# Tuning a nanobody against a Clostridioides HTH protein

The target was a helix-turn-helix (HTH) domain-containing protein from Clostridioides. The site was a largely hydrophobic helical surface, bordered by charged residues and the target's C-terminal tail.

Target sequence: MGKIDNAFKIIMLLKKNEILKTSEISNKLNISERQVKEYARQLRLAGIDIKSRPGSAGGYYIEQCPFCNRGKIL

Starting nanobody: QVQLVESGGGLVQAGGSLRLSCAASGSISRFLFLGWYRQAPGKERELVAAIKVLGGINYADSVKGRFTISRDNAKNTVYLQMNSLKPEDTAVYYCNFPRLVWRGGQIRIGEYWGKGTPVTVSS

Structure prediction before any mutation:
């Protein structure tokens, strides 16, 4: 499904690049900035801790893998 | 539905080696986390080894230096090489690969577990 592909690519971009602006993600994935914001919202609802920082040096980032603490699961 | 099939378990003497395999019916290149777990009788399931999607590897302290996790994306398979086995390693071993799924009109994190592969280490 194209939506899952784009959501996964956002995670990979943010892991590879410390922080990216909405416009940078939009350009890299060839999707609108509105779509980028909606993917970020959906990923957050799913439990992927995508953070944002305001300002000219800001953007989206991930500080840690959302599954890195799953070692306590089961 | 993605299916996970663990294999390679069996009976082995202490000090021996086994190589476990976890074959997925779909691509593992899009999983967020590739993990091996184990559960001994009467105990909770515990994480043994994991590969993060971007290459980081974690081991439980009890297996560091003895177990090695690896993967072969072309075969959609994750391996656990277990060396210098001890009776305390006796358990059913499971793999689990959390991934993004589209369910109910939204992005969710899906988890699927196989039936496991039993490992018995005799003294």
């Amino acid at each position: 499904m194209g939506k899952i592909d784009n959501a996964f690519k956002i995670i990979m971009l943010l892991k590879k690049n410390e922080i990216l602006k909405t416009s940078e993600i939009s350009n890299k994935l060839n999707i609108s900035e509105r779509q980028v914001k909606e993917y970020a919202r959906q990923l957050r609802l799913a439990g992927i801790d995508i953070k944002s920082r305001p300002g000219s040096a800001g953007g989206y980032y991930i500080e840690q893998c959302p599954f890195c603490n799953r070692g306590k699961i089961l | 539905q993605v299916q996970l099939v663990e294999s390679g378990g069996g009976l082995v003497q202490a000090g021996g080696s086994l190589r476990l395999s976890c074959a997925a019916s779909g691509s593992i290149s899009r999983f967020l986390f590739l993990g091996w777990y184990r559960q001994a009788p009467g105990k909770e399931r515990e994480l043994v080894a994991a590969i993060k999607v971007l290459g980081g590897i974690n081991y439980a302290d009890s297996v560091k230096g003895r177990f090695t996790i690896s993967r072969d994306n072309a075969k959609n398979t994750v391996y656990l090489q277990m060396n210098s086995l001890k009776p305390e390693d006796t358990a059913v071993y499971y793999c689990n690969f959390p991934r993004l799924v589209w369910r109910g009109g939204q992005i969710r994190i899906g988890e699927y577990w196989g039936k496991g592969t039993p490992v018995t280490v005799s003294s």

The structures and effects described here were computed rather than measured, and real binding may differ. Each round made changes to the template, meaning the best design up to that point, and was judged against it.

At the start, the binder's CDR3 loop laid Leu100, Trp102, Ile107 and Ile109 across the surface formed by target Ile4, Phe8, Leu43, Ala46 and their neighbours. CDR1 and CDR2 also met target Phe8.

## CDR1 and CDR3 on the target helices

The first round combined F33W in CDR1 with I107Y in CDR3. The interface was predicted to be far less stable. Binder Phe33 had lacked a steady partner, while Ile107 had rested against target Ile4 and Gln42, with a backbone hydrogen bond to the latter. The variant could not be placed reliably on the target. Added bulk was a possible cause, but neither change could be singled out.

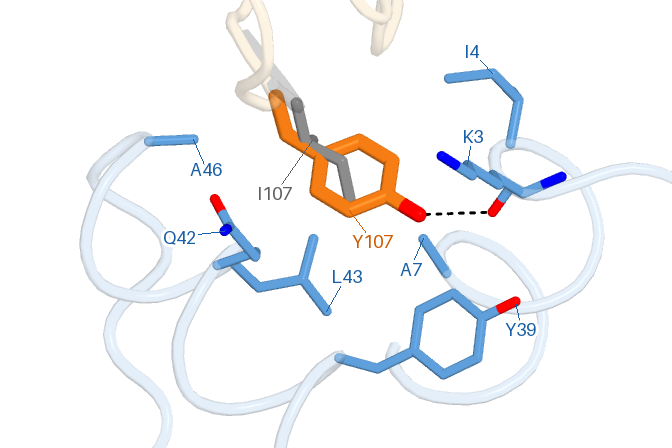
I107Y near target Ile4, Tyr39 and Gln42, with the old side chain in gray, the new one in orange and target residues in blue. Only one of the repeated predictions is pictured each time, with dashes for its possible hydrogen bonds; the text goes by what most predictions agree on, which may be fewer bonds.

Next came L32W in CDR1 with G105N in CDR3. Their predicted affinity trailed the template's by a wide margin. Binder Leu32 had leaned on target Phe8, and Gly105 had only grazed target Gln42. No dependable complex emerged afterwards, perhaps because tryptophan crowded the interface or because the loop needed glycine's flexibility.

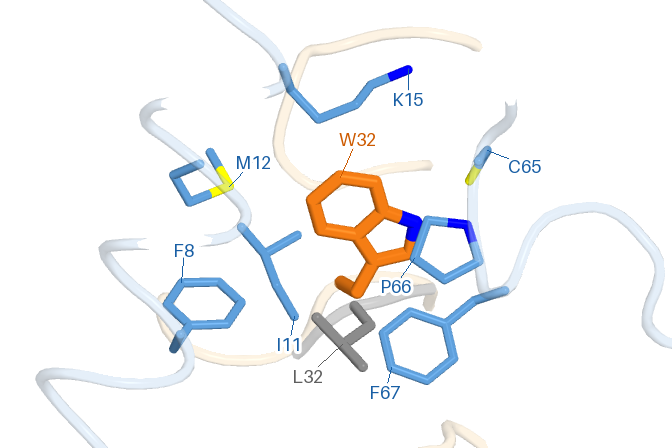
L32W beside target Phe8, Ile11 and Met12.

Round three made the CDR3 change Q106R. Basically, it pushed predicted binding upward. Glutamine had brushed target Gln42, and the longer arginine brushed Leu45 as well, while binder Leu54 gained contact with target Pro66. Arginine's reach may have helped, though such light contacts explained little. Q106R entered the template.

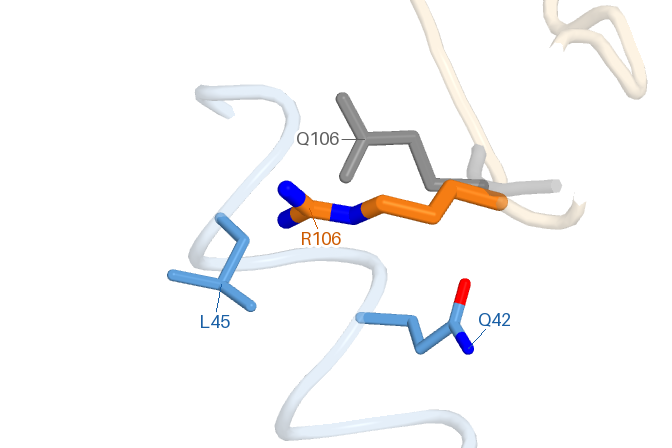
Q106R beside target Gln42 and Leu45.

After F31W in CDR1, the modelled interface was about as stable as before. Both rings only skimmed target Phe8, suggesting that a larger one had little surface to bury. Elsewhere, binder Asn58 met target Ile73, while binder Leu54 left target Pro66. The change was not kept.

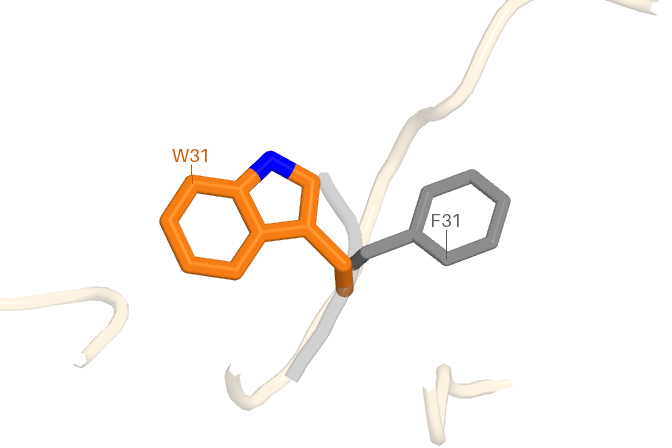
F31W, with no target residue close enough to be drawn.

The predicted affinity conferred by R30Y, also in CDR1, roughly equalled the template's. Arginine had formed a salt bridge with target Asp5 and lain against Phe8, and tyrosine kept only the Phe8 contact. The bridge may have been worth little, as exposed ion pairs often are, or the ring may have compensated. The template retained Arg30.

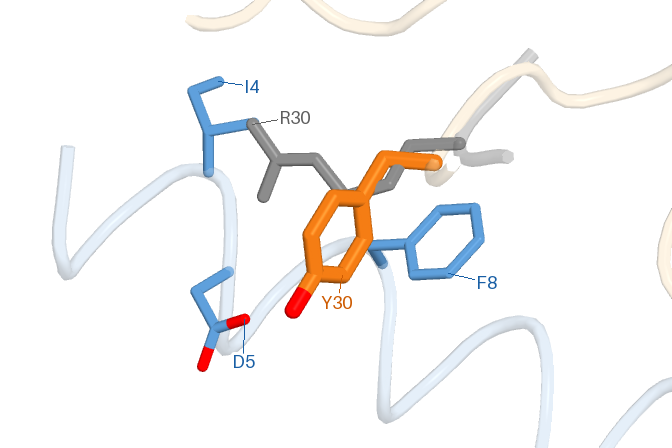
R30Y near target Ile4, Asp5 and Phe8.

Round six paired L100A with V101L in CDR3. Together they pushed predicted binding sharply downward. Binder Leu100 had nestled among target Ile4, Ala7, Phe8 and Leu43, whereas Val101 had hardly reached target Ile4. The variant had no convincing placement. Alanine probably left that hydrophobic pocket unfilled, although V101L could also have contributed.

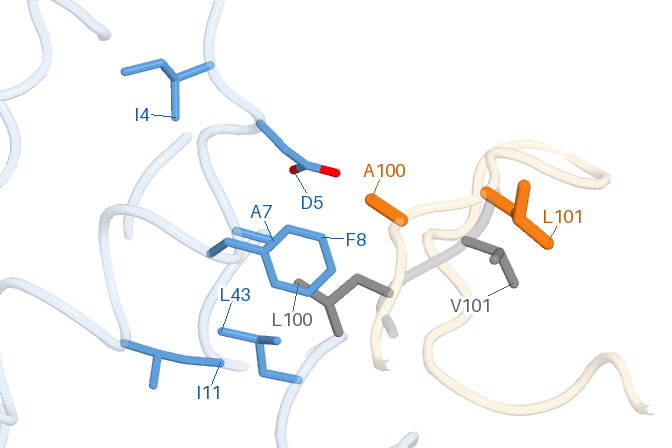
L100A and V101L by target Ile4, Ala7, Phe8 and Leu43.

## Around target Ala46 and the C-terminal tail

With I109Y in CDR3, the interface was expected to be far less stable. Isoleucine had fitted against target Ala46, Ile48 and Phe67, and the tyrosine variant gave no trustworthy arrangement. A long, rigid ring ending in a hydroxyl plausibly did not suit this nonpolar patch.

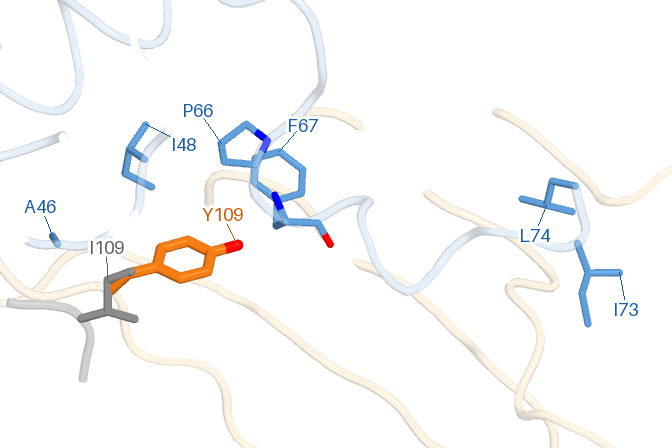
I109Y among target Ala46, Ile48, Phe67 and Ile73.

Round eight joined L54N in CDR2 to I109L in CDR3. Computed affinity fell far short of the template's. Binder Leu54 had contacted target Ile11, Lys15, Ile62 and Pro66, and binder Ile109 had covered target Ala46, Ile48 and Phe67. The new complex was too uncertain to interpret. Polar asparagine may have spoiled one hydrophobic contact, or leucine's different branching the other.

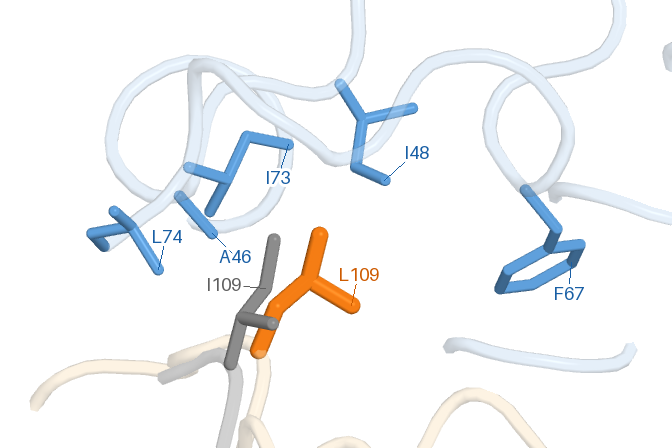
I109L near target Ala46, Ile48 and Phe67.

K52R in CDR2 moved predicted binding upward. Lysine had lain against target Cys65 and Cys68, whereas arginine kept Cys65 and exchanged Cys68 for the terminal Leu74. Since the charge was unchanged, the benefit plausibly came from shape, with the longer side chain and its flat guanidinium group fitting the tail better. K52R joined Q106R in the template.

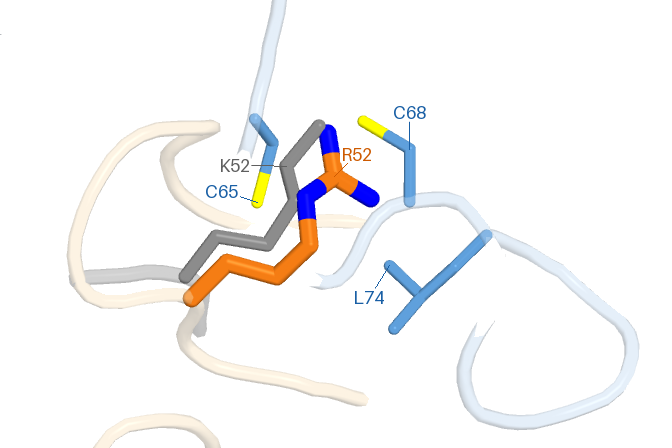
K52R beside target Cys65, Cys68 and Leu74.

After R106K and R108F in CDR3, the modelled interface was much less stable. Binder Arg106 had by now settled against target Leu45, but lysine merely grazed target Gln42. Position 108 hardly touched target Ala46 with either side chain. Binder Ile107 also traded target Ile4 for Leu43, and Arg52 gained target Cys68. The loop may have been seated less well, through either change or both.

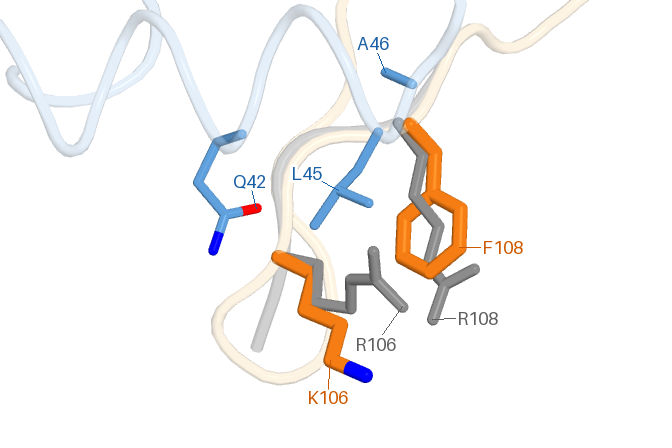
R106K and R108F near target Gln42, Leu45 and Ala46.

Round eleven tried I109Y again, now on the template carrying Arg52. Its predicted affinity lagged far behind. Tyrosine gave up isoleucine's contacts with target Ala46, Ile48 and Phe67 and lay against Ile73 instead, while binder Leu100 lost target Phe8. This suggested that the ring could not take isoleucine's place and disturbed the neighbouring pocket too.

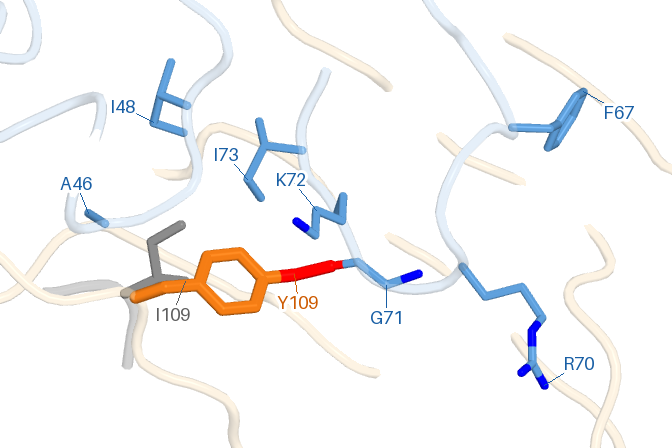
I109Y with target Ala46, Ile48, Phe67 and Ile73.

Round twelve combined F31S in CDR1 with P98R in CDR3. Basically, the pair raised predicted binding. Serine, like phenylalanine, scarcely reached target Phe8, but arginine rested on target Ile73, where proline had made no steady contact. The nanobody also shifted: its Arg52 hydrogen-bonded to the backbone of target Lys72, its Leu54 met target Leu74, and its Arg106 stopped packing against target Leu45. A closer hold on the tail was a plausible explanation, though neither change was tested alone. Both were carried forward.

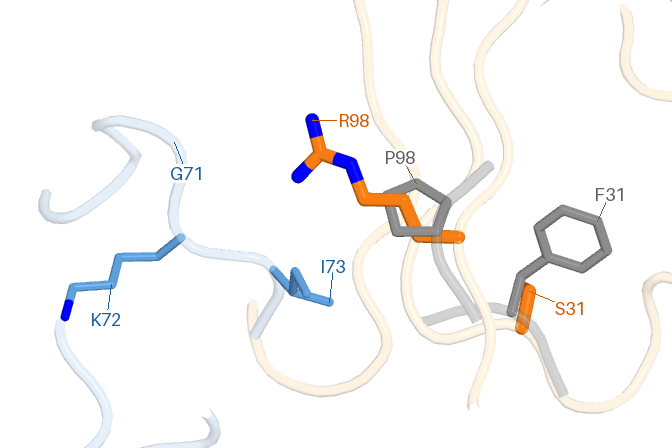
P98R and F31S, with target Gly71, Lys72 and Ile73.

The interface after I109N in CDR3 was predicted to be less stable. In the shifted template, isoleucine had contacted target Ala46, Ile48 and Ile73, while asparagine kept only a faint touch on Ala46. An amide is costly to bury without hydrogen-bond partners, which probably made it a poor match here.

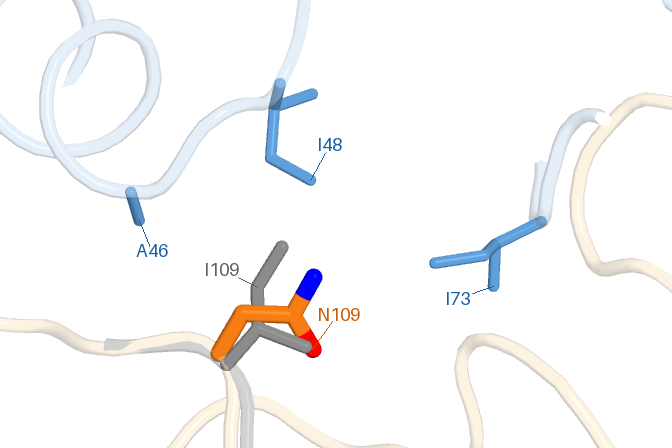
I109N beside target Ala46, Ile48 and Ile73.

## The hydrophobic surface around target Phe8

The predicted affinity conferred by L100I with V101M in CDR3 trailed the template's. Isoleucine kept target Ile4, Ala7 and Phe8 but missed Leu43, and methionine, like valine, only skimmed Ile4. Binder Ile107 moved from target Ile4 to Leu43, and binder Arg106 lost the hydrogen bond it had been making to the backbone of target Leu45. Isoleucine branches closer to the backbone than leucine and may have filled the pocket less deeply.

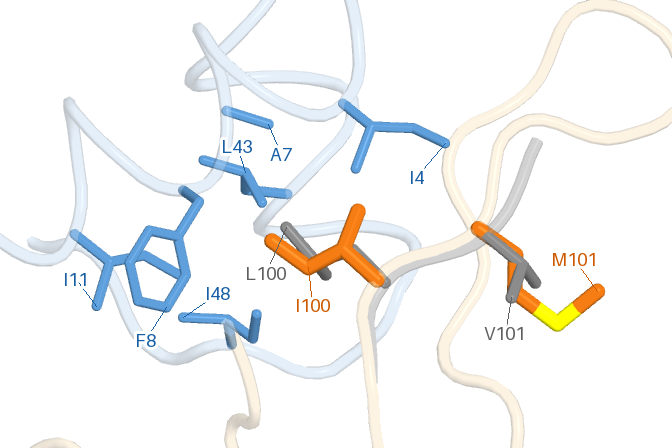
L100I and V101M by target Ile4, Ala7, Phe8 and Leu43.

Round fifteen paired L100I with R106F, and this pushed expected binding downward. Binder position 100 again lost target Leu43, and Ile107 again left target Ile4. Phenylalanine, whose side chain cannot donate a hydrogen bond, gave up the link to target Leu45 and only brushed Gln42. The repeated pattern cast suspicion on L100I without isolating it.

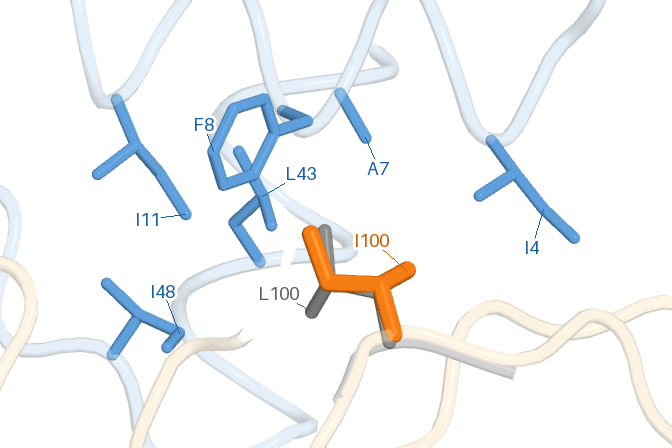
L100I among target Ile4, Ala7, Phe8 and Leu43.

With V53Y in CDR2 and L100V in CDR3, the computed interface was far less stable. Tyrosine kept Val53's contact with target Phe8 and its backbone hydrogen bond to Lys15, lost Leu74, and added packing against Ile11, Met12 and Lys15. Binder Leu32 also gained target Ile11. Binder Val100, however, retained only target Ile4, while Arg106 lost its hydrogen bond and Ile107 its contact with target Ile4. The underfilled pocket may have outweighed the added contacts, though tyrosine was not cleared of blame.

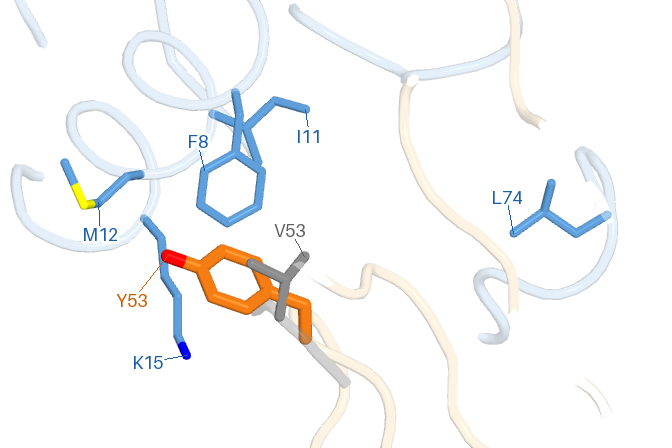
V53Y near target Phe8, Ile11, Met12 and Lys15.

The predicted affinity conferred by V53I in CDR2 about matched the template's. Isoleucine preserved the contacts with target Phe8 and Leu74 and the backbone bond to Lys15, and added Ile11 and Met12. Binder Ile109 lost target Ala46, possibly cancelling the gain. The template kept Val53.

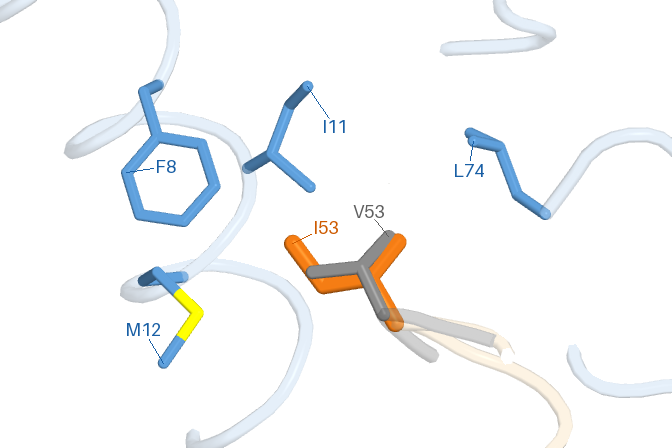
V53I beside target Phe8, Ile11, Met12 and Leu74.

L100F in CDR3 basically left predicted binding where it was. Phenylalanine kept all of leucine's partners, including target Leu43, and reached Ile11 and Ile48 too. Meanwhile, binder Ile109 lost target Ile48, and binder Arg30 came near the similarly charged target Lys9. The pocket apparently accepted a ring, but at some cost nearby, and the change was not adopted.

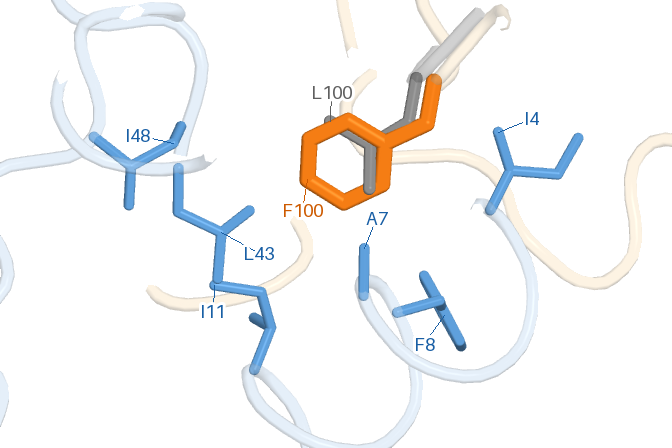
L100F among target Phe8, Ile11, Leu43 and Ile48.

## The interface as a whole

The best design carried F31S, K52R, P98R and Q106R. It was predicted to bind far better than the starting nanobody, and its interface was modelled with confidence.

Final nanobody: QVQLVESGGGLVQAGGSLRLSCAASGSISRSLFLGWYRQAPGKERELVAAIRVLGGINYADSVKGRFTISRDNAKNTVYLQMNSLKPEDTAVYYCNFRRLVWRGGRIRIGEYWGKGTPVTVSS

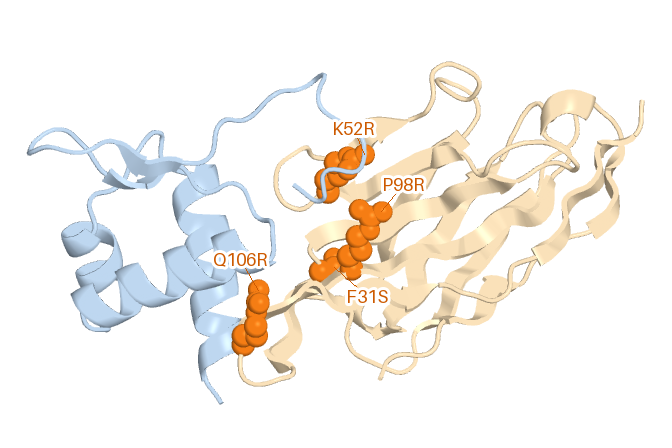
The final complex, with the target in pale blue, the binder in pale orange and the side chains that differ from the start as orange spheres.

The predictions favored a hydrophobic CDR3 core of binder Leu100, Trp102, Ile107 and Ile109, supported around target Phe8 by binder Leu32 and Val53. Position 100 did best with a nonpolar side chain that reached target Leu43, either leucine or phenylalanine. Position 109 favored isoleucine over both bulky tyrosine and polar asparagine.

Around that core, the predictions favored long arginine side chains, used for packing and hydrogen bonds to the target backbone rather than for salt bridges. Binder Arg106 reached target Leu45, while binder Arg52 and Arg98, the latter introduced together with Ser31, engaged the tail alongside binder Leu32, Phe33 and Leu54.

Extra bulk from F31W, V53I or L100F brought no predicted gain. The changes to avoid were tyrosine or asparagine at binder position 109 and, on the weaker evidence of paired changes, short or beta-branched residues at 100, a polar residue at 54, replacement of Arg106, and larger aromatics at 32, 33 or 107.